Interviewer: The target is a DUF4258 domain-containing protein from Alphaproteobacteria: MLFYSAHADAVIAARKIEKIWVEKTLAAPDWIEPDPADLTVSRAFKQIEDFGNRVLRVAYRPIGADILVITVFFDRGARR

The starting antibody Fv, its heavy (HC) and light (LC) chains each numbered sequentially, is: VH: EVQLVESGGGLVQPGGSLRLSCAASGFTSSLAVTHWVRQAPGKGLEWVASIAWIDLNTYYADSVKGRFTISADTSKNTAYLQMNSLRAEDTAVYYCARSLGLGILDYWGQGTLVTVSS VL: DIQMTQSPSSLSASVGDRVTITCRASQSISNYLAWYQQKPGKAPKLLIYSASTLQSGVPSRFSGSRSGTDFTLTISSLQPEDFATYYCQQYPRRPLTFGQGTKVEIK

Computed backbone of the complex, before any changes:
């Protein structure tokens, strides 16, 4: 199951990010890496074709078979 | 419960074509990705292709690009692998498998055998 | 592409033995590695993901660990039903790649 924290919902709304972009990123990320500040958190990255090929970063925590989305933004500095 | 059933395997001559089906049933998710993974007789596992159900984006191993096409019919919850220009090295059991994102293959079908012989 | 190298290619062990299988990634993959069990004539079955997290329904005698790019699957007390071939797999980078497999035979 996919869940959103209250913070994730707020930033998605404030930054006008579409949840479908978050779902695409988690379904088939281009890459992932651990969050250096919190090793229970991972970052999934995907280039979003529908939005100028910008790279979306989704910070998430796996909880068993579920995924909790912690925050989301377009990362201008993202490099593989 | 999630179940995946492959069909369409068989014997085919080199240069021939075959279409495999992967019928899915049970719980579905927007994060679902269907993968084809093959296993040549007595050999290991090789990823072949993937299709993400949310946007139908497709991904292929270099060994099959230009010859194989993965597709999906959302009304039937079925993915397909169209295999053209078949070669002897394509002989394998073909499994369909599912991930809920990330490429962790948590459900697998029983496999369908494809034999390519001259 | 990320290559996964398993060792040993095969091993024989007795019921009750501790069995260890290793897998090395050709570059850093953090903990993004899964282990599968495949019995003869059957499809693979997911055992472990995230290097060390057991899939639901998998017996606790199975465990996984990571040291750098080296990954280990351990069976603490081998059972007759554990006769199988085991594969590691890295994700999510495409191509998804598997180790060549380790066949475990029970004496």
């Amino acid at each position: 199951m996919l869940f959103y924290s209250a913070h994730a919902d707020a930033v998605i709304a404030a930054r006008k990010i579409e949840k479908i972009w978050v779902e695409k990123t988690l379904a088939a990320p281009d890459w992932i890496e651990p969050d250096p500040a919190d090793l229970t958190v991972s970052r999934a990255f995907k280039q979003i074709e529908d939005f100028g090929n910008r790279v979306l970063r989704v910070a998430y925590r796996p909880i068993g078979a579920d995924i909790l989305v912690i925050t989301v933004f377009f990362d201008r500095g993202a490099r593989r | 419960e999630v179940q995946l059933v492959e069909s369409g395997g068989g014997l085919v001559q080199p240069g021939g074509s075959l279409r495999l089906s992967c019928a899915a049933s049970g719980f579905t998710s927007s994060l679902a990705v269907t993968h084809w993974v093959r296993q040549a007789p007595g050999k290991g596992l090789e990823w072949v292709a993937s299709i993400a159900w949310i946007d139908l984006n497709t991904y292929y191993a270099d060994s099959v690009k230009g010859r194989f096409t993965i597709s999906a019919d959302t009304s039937k919850n079925t993915a397909y692998l169209q295999m053209n220009s078949l070669r002897a090295e394509d002989t394998a059991v073909y499994y369909c498998a599912r991930s809920l994102g990330l490429g962790i293959l948590d459900y697998w079908g029983q496999g369908t055998l494809v034999t390519v012989s001259s | 592409d990320i290559q996964m190298t398993q060792s040993p290619s095969s091993l024989s062990a007795s019921v009750g033995d501790r069995v260890t299988i290793t897998c090395r990634a050709s570059q850093s993959i953090s903990n993004y590695l899964a282990w599968y069990q495949q019995k003869p004539g059957k499809a693979p079955k997911l055992l472990i993901y995230s290097a060390s997290t057991l899939q639901s329904g998998v017996p606790s005698r199975f465990s996984g660990s990571r040291s750098g790019t080296d990954f280990t699957l351990t069976i603490s007390s081998l059972q007759p039903e554990d006769f199988a071939t085991y594969y590691c797999q890295q994700y999510p980078r495409r191509p998804l790649t598997f180790g060549q497999g380790t066949k475990v035979e029970i004496k």

Designer: All structures and binding effects here are computed predictions, not measurements.

Interviewer: What does HC Leu100Asp do? That CDR-H3 leucine only grazes target Ile67.

Designer: It is predicted to improve binding, making this mutant the best design so far. The aspartate has no lasting contact. LC Tyr91 now meets target Ile32 and LC Arg93 meets target Trp31, while LC Tyr49 loses its hydrogen bond to the target's Gly64 backbone. The benefit is probably indirect.

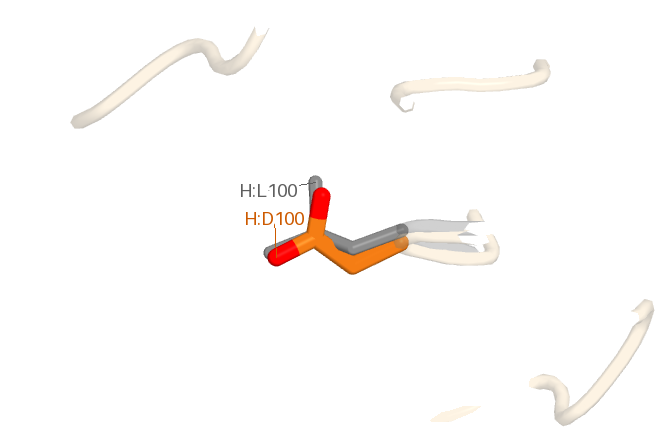
HC Leu100Asp, with the old side chain gray and the new one orange; target residues, blue in close-ups, are too distant to appear here. Throughout, dashed lines are the polar contacts of just the one model drawn; the description keeps to bonds found in a majority of the models.

Interviewer: In CDR-H2, HC Asp55 rests against target Lys24. What about HC Asp55Ile?

Designer: This mutant is far less likely to bind, by the model, and has no reliable placement on the target. Isoleucine may remove a useful attraction between the acid and the lysine.

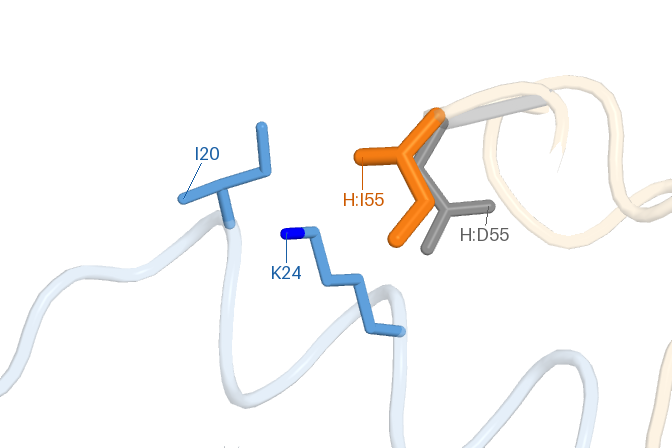
HC Asp55Ile, overlaid on the earlier pose beside target Ile20 and Lys24.

Interviewer: Suppose HC Asp55Lys comes with HC Tyr59Asn, whose tyrosine touches target Ala28 and hydrogen-bonds to target Lys46.

Designer: The pair is predicted to impair binding severely, and no convincing complex emerges. Lysine could repel target Lys24, and asparagine may fall short of the tyrosine's partners, but their effects cannot be separated.

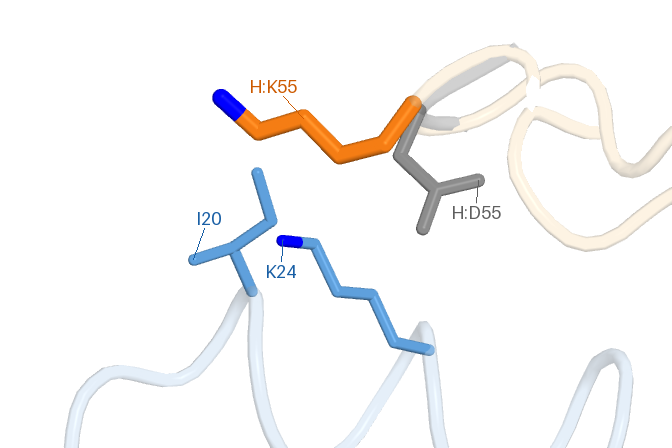
HC Asp55Lys, overlaid on the earlier pose beside target Ile20 and Lys24.

Interviewer: In CDR-L3, LC Arg93 lies against target Trp31, near the similarly charged target Arg80. How does LC Arg93Pro fare?

Designer: Predicted binding is about the same, so arginine stays. Proline makes no steady contact. HC Ser30 gains contact with target Glu23, but hydrogen bonds to the target backbone at Ala27 and Pro29 disappear. Relief from repulsion may offset the losses.

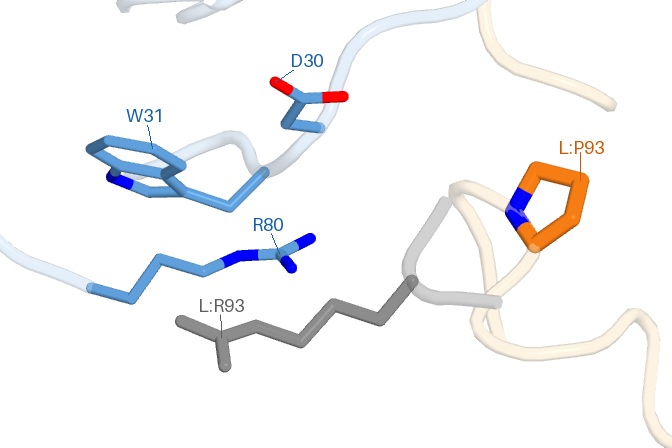
LC Arg93Pro with target Asp30, Trp31 and Arg80.

Interviewer: What about HC Asp100Ala together with HC Asp106Glu? Neither CDR-H3 aspartate consistently touches the target.

Designer: This mutant is predicted to bind more tightly and becomes the best design so far. The new residues make no steady contact either, so the contacts leave the gain unexplained, and neither substitution can be credited alone.

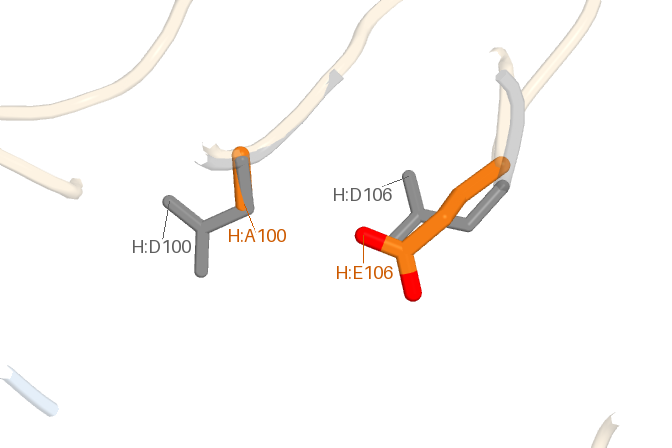
HC Asp100Ala and HC Asp106Glu, with no target residue near enough to draw.

Interviewer: In CDR-L1, LC Tyr32 covers target Ile32, Glu33 and Pro34, and hydrogen-bonds to target Ser42 and the Glu33 backbone. What happens with LC Tyr32Val?

Designer: It is about as likely to bind, by the model, and tyrosine is retained. Valine gives up those contacts, and HC Leu102 leaves target Pro29, while LC Ser30 reaches target Glu33. The tyrosine apparently contributes less than its contacts suggest.

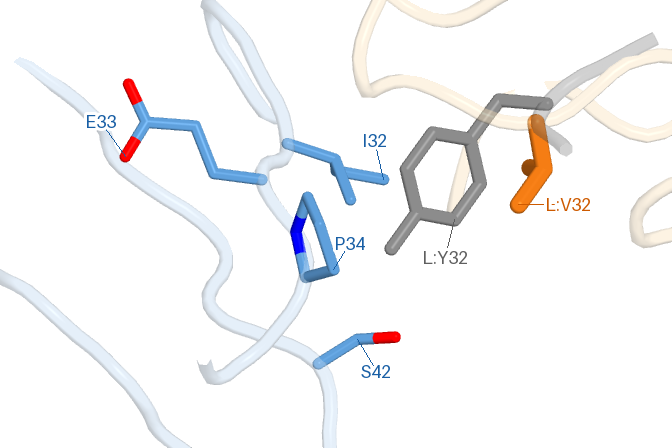
LC Tyr32Val with target Ile32, Glu33, Pro34 and Ser42.

Interviewer: And HC Ser30Asn? In the best design so far, this CDR-H1 serine hydrogen-bonds to Glu23 on a target helix.

Designer: That mutant is predicted to bind much more weakly. Asparagine only brushes the glutamate. Although it can donate hydrogen bonds, its longer side chain probably puts the donor out of position.

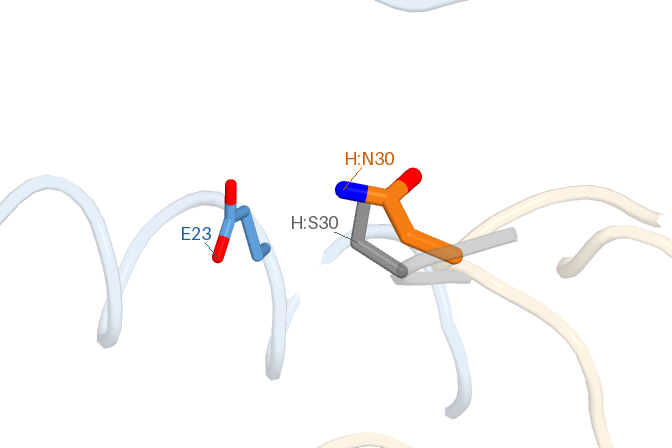
HC Ser30Asn with target Glu23.

Interviewer: Returning to the arginine against target Trp31, what does LC Arg93Tyr do?

Designer: It is predicted to impair binding. Tyrosine still touches the tryptophan, HC Leu31 adds contact with target Leu2, and LC Tyr49 regains its bond to target Gly64. These contacts do not explain the decline. Since proline was tolerated earlier, ring bulk seems a likelier cause than lost charge.

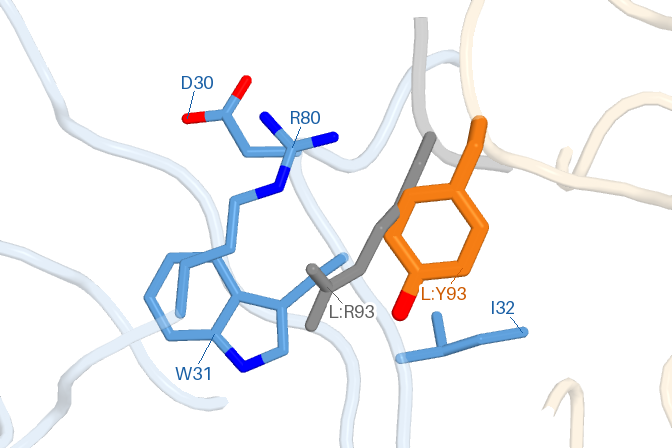
LC Arg93Tyr with target Asp30, Trp31, Ile32 and Arg80.

Interviewer: HC Gly101 in CDR-H3 lightly touches the target's helical Leu26 and Ala27. How about HC Gly101Thr?

Designer: By the model, this mutant is far less likely to bind. Threonine settles against target Leu26 and Ile67, but HC Leu31 loses target Leu26, and HC Leu102 loses its backbone hydrogen bond with target Ala27. A side chain here may crowd its neighbours away from the helix.

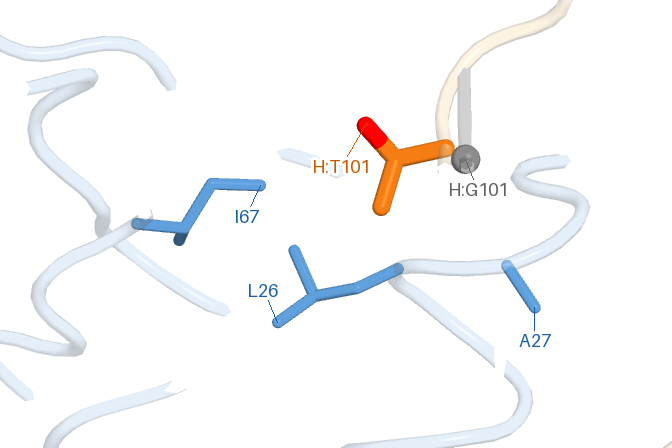
HC Gly101Thr with target Leu26, Ala27 and Ile67.

Interviewer: And HC Gly101Val, at the same glycine?

Designer: Valine is also predicted to weaken binding greatly. It only skims target Ile67, the same neighbouring contacts vanish, and LC Tyr91 leaves target Ile32. With polar and nonpolar branched residues faring alike, the likely problem is space or backbone shape.

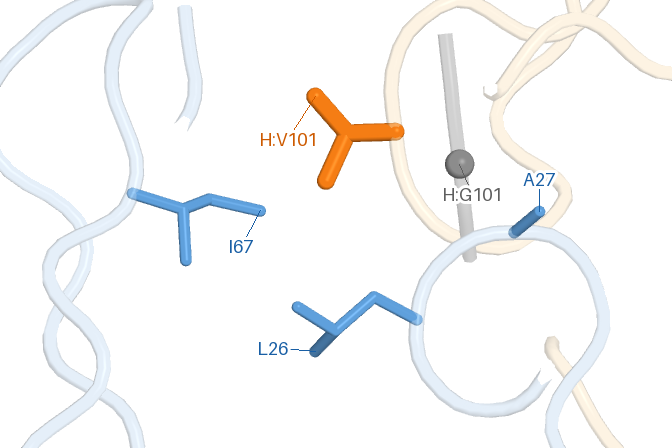
HC Gly101Val with target Leu26, Ala27 and Ile67.

Interviewer: HC Ala100 has no regular partner on the target. What comes of HC Ala100Ser?

Designer: Predicted binding is essentially unchanged, and alanine stays. Serine finds no partner either, which suggests that a small hydroxyl matters little here.

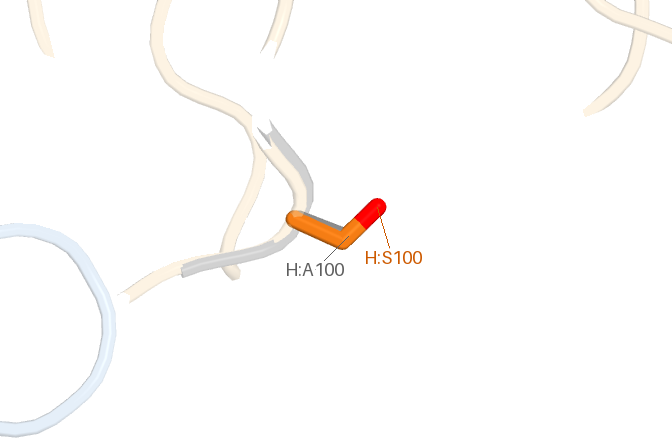
HC Ala100Ser, with no target residue near enough to draw.

Interviewer: Consider HC Leu31Trp with LC Pro92Met. The leucine sits against target Glu23, Leu26 and Ala27, and the proline against target Pro29, Trp31 and Ile32.

Designer: Together they are predicted to impair binding sharply. Tryptophan contacts target Leu2, Leu26 and Ala27, while methionine touches target Ile32 and bonds to its backbone. However, HC Val33 loses target Ala27, and HC Leu102 loses its backbone bonds with target Leu26 and Ala27. Added bulk may displace the heavy chain, though either substitution could be responsible.

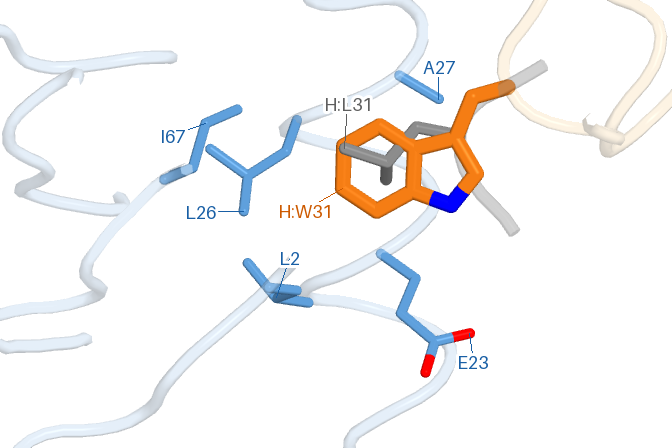
HC Leu31Trp with target Leu2, Glu23, Leu26, Ala27 and Ile67.

Interviewer: Besides making those backbone bonds, HC Leu102 leans on target Pro29 and Tyr60. What does HC Leu102Ile change?

Designer: The mutant is predicted to bind far more weakly. Isoleucine keeps the bonds and target Tyr60, losing only target Pro29, a contact that LC Tyr32Val shed without apparent cost. The contacts therefore explain little; perhaps branching next to the backbone fits poorly.

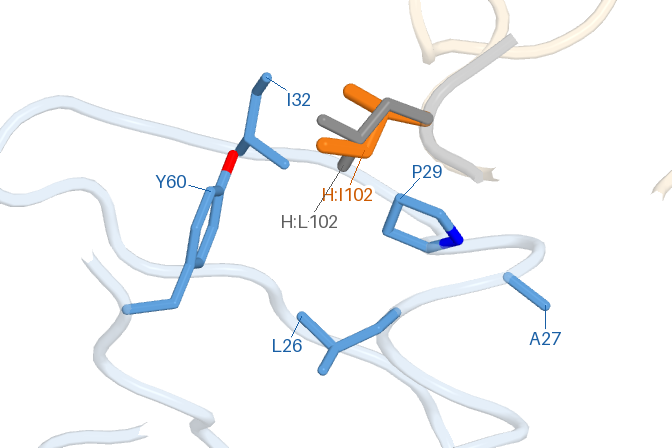
HC Leu102Ile with target Leu26, Ala27, Pro29, Ile32 and Tyr60.

Interviewer: In CDR-H2, HC Ile54 lies along target Ile20, Glu23 and Lys24. What about HC Ile54Gln?

Designer: Binding becomes much less likely, by the model, with no dependable bound arrangement. Target Ile20 and the carbon stems of its charged neighbours probably form a greasy patch that suits isoleucine better than a polar amide.

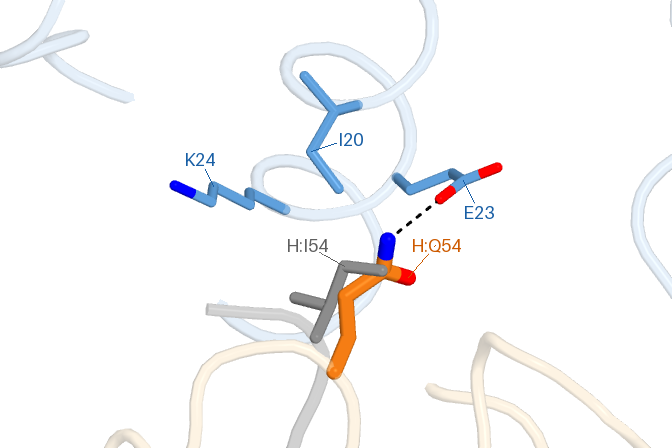
HC Ile54Gln with target Ile20, Glu23 and Lys24.

Interviewer: What does HC Gly101Phe do to the glycine's spot beside target Leu26 and Ala27?

Designer: It is predicted to impair binding greatly. The ring reaches target Tyr60 and Ile67, but HC Leu102 trades target Tyr60 and its backbone bonds to the helix for contact with target Ile32. As with threonine and valine, a side chain here seems to unseat the loop.

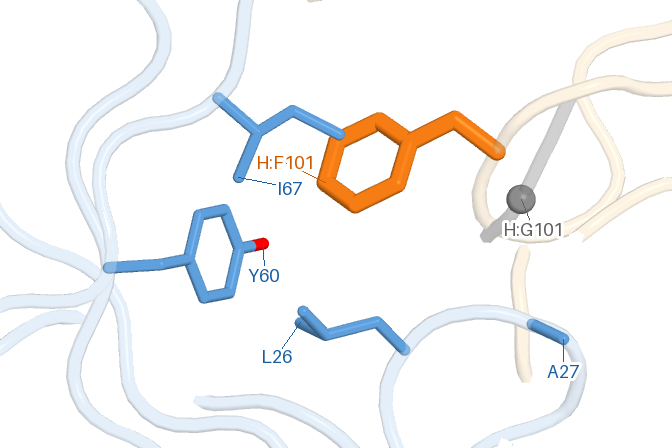
HC Gly101Phe with target Leu26, Ala27, Tyr60 and Ile67.

Interviewer: And HC Ala100Gly, replacing the alanine that makes no steady contact?

Designer: This mutant is much less likely to bind, by the model, and its position on the target is uncertain. Leucine, aspartate, alanine and serine all restrict the backbone more than glycine, so consecutive glycines may leave CDR-H3 too flexible.

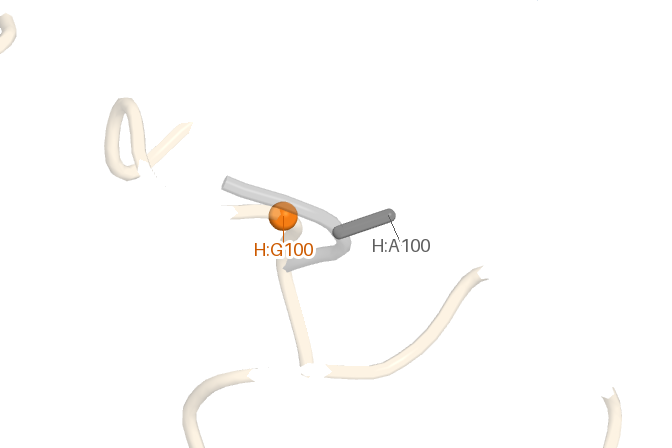
HC Ala100Gly, overlaid on the earlier pose, with no target residue near enough to draw.

Interviewer: What about LC Pro92Trp, where proline meets target Pro29, Trp31 and Ile32?

Designer: It is predicted to bind more weakly. Tryptophan lies farther along the target strand, on Ile32, Glu33 and Pro34. Contacts appear with target Tyr60, Gly64 and Ile67, but HC Val33 loses target Ala27 and HC Leu102 loses its backbone bonds. The large ring probably shifts the antibody away from the helix.

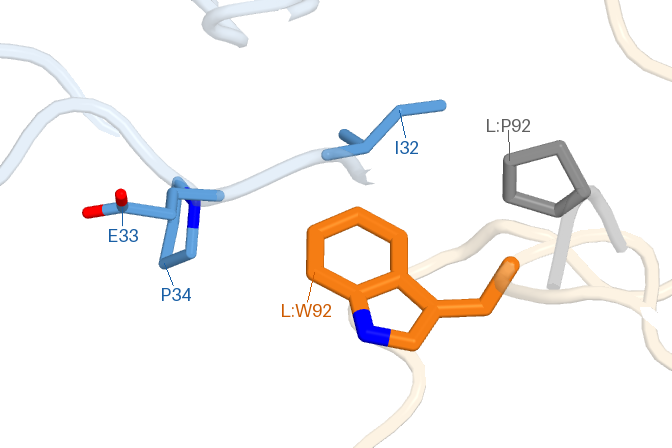
LC Pro92Trp, with the old binder overlaid on the new pose beside target Ile32, Glu33 and Pro34.

Interviewer: HC Gly103 in CDR-H3 has no lasting target contact. How does HC Gly103Tyr fare?

Designer: The substitution is predicted to improve binding and is kept. Tyrosine rests on the target's loop residues Ala28 and Pro29 and hydrogen-bonds to their backbone. HC Leu102 exchanges target Pro29 for Ile32, losing its bond to target Ala27 but keeping that to Leu26. LC Tyr91 leaves target Ile32, while LC Pro92 gains a backbone bond there. Tyrosine probably fills available space with a side chain able both to pack and to hydrogen-bond.

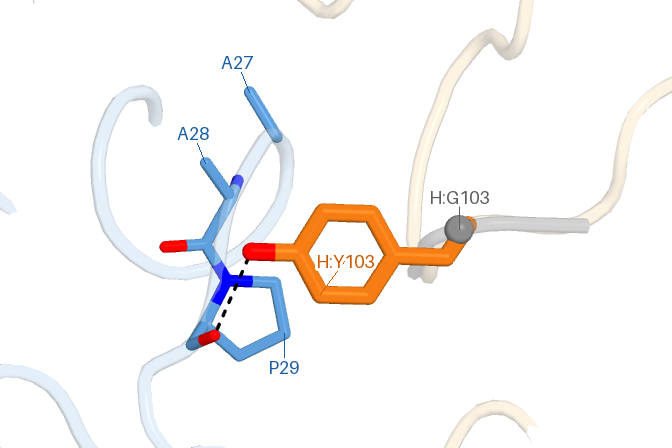
HC Gly103Tyr with target Ala27, Ala28 and Pro29.

Interviewer: Which design is best overall?

Designer: The one carrying HC Leu100Ala, HC Gly103Tyr and HC Asp106Glu, which is predicted to bind far more tightly than the start, with a confidently modelled interface: VH: EVQLVESGGGLVQPGGSLRLSCAASGFTSSLAVTHWVRQAPGKGLEWVASIAWIDLNTYYADSVKGRFTISADTSKNTAYLQMNSLRAEDTAVYYCARSAGLYILEYWGQGTLVTVSS VL: DIQMTQSPSSLSASVGDRVTITCRASQSISNYLAWYQQKPGKAPKLLIYSASTLQSGVPSRFSGSRSGTDFTLTISSLQPEDFATYYCQQYPRRPLTFGQGTKVEIK

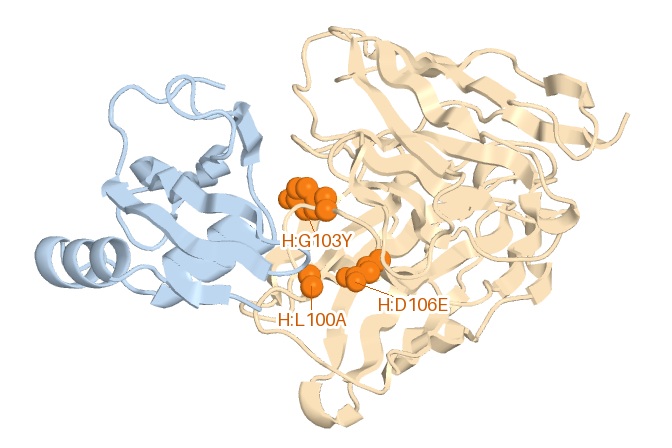
The whole final complex, with the target pale blue, the binder pale orange and side chains that differ from the start as orange spheres.

Interviewer: What does this target want from a binder?

Designer: The predictions favor a CDR-H3 fitted closely to the end of the target helix and the following loop. That means glycine at HC 101, leucine at HC 102 with its backbone bonded to target Leu26, and tyrosine at HC 103 over target Ala28 and Pro29. Alanine or serine suits HC 100, alongside glutamate at HC 106.

Along the helix, they favor hydrophobic HC Ile54, acidic HC Asp55 by target Lys24, and small, polar HC Ser30 near target Glu23. HC Leu31 and HC Tyr59 seem worth keeping, though neither is changed alone. On the target strand, compact LC Pro92 is preferred, while LC 32 tolerates valine and LC 93 proline.

The predictions disfavor glycine at HC 100, branched or bulky residues at HC 101, isoleucine at HC 102, and aromatic rings at LC 92 or 93. New contacts are not expected to pay when they cost the heavy chain its fit against the helix.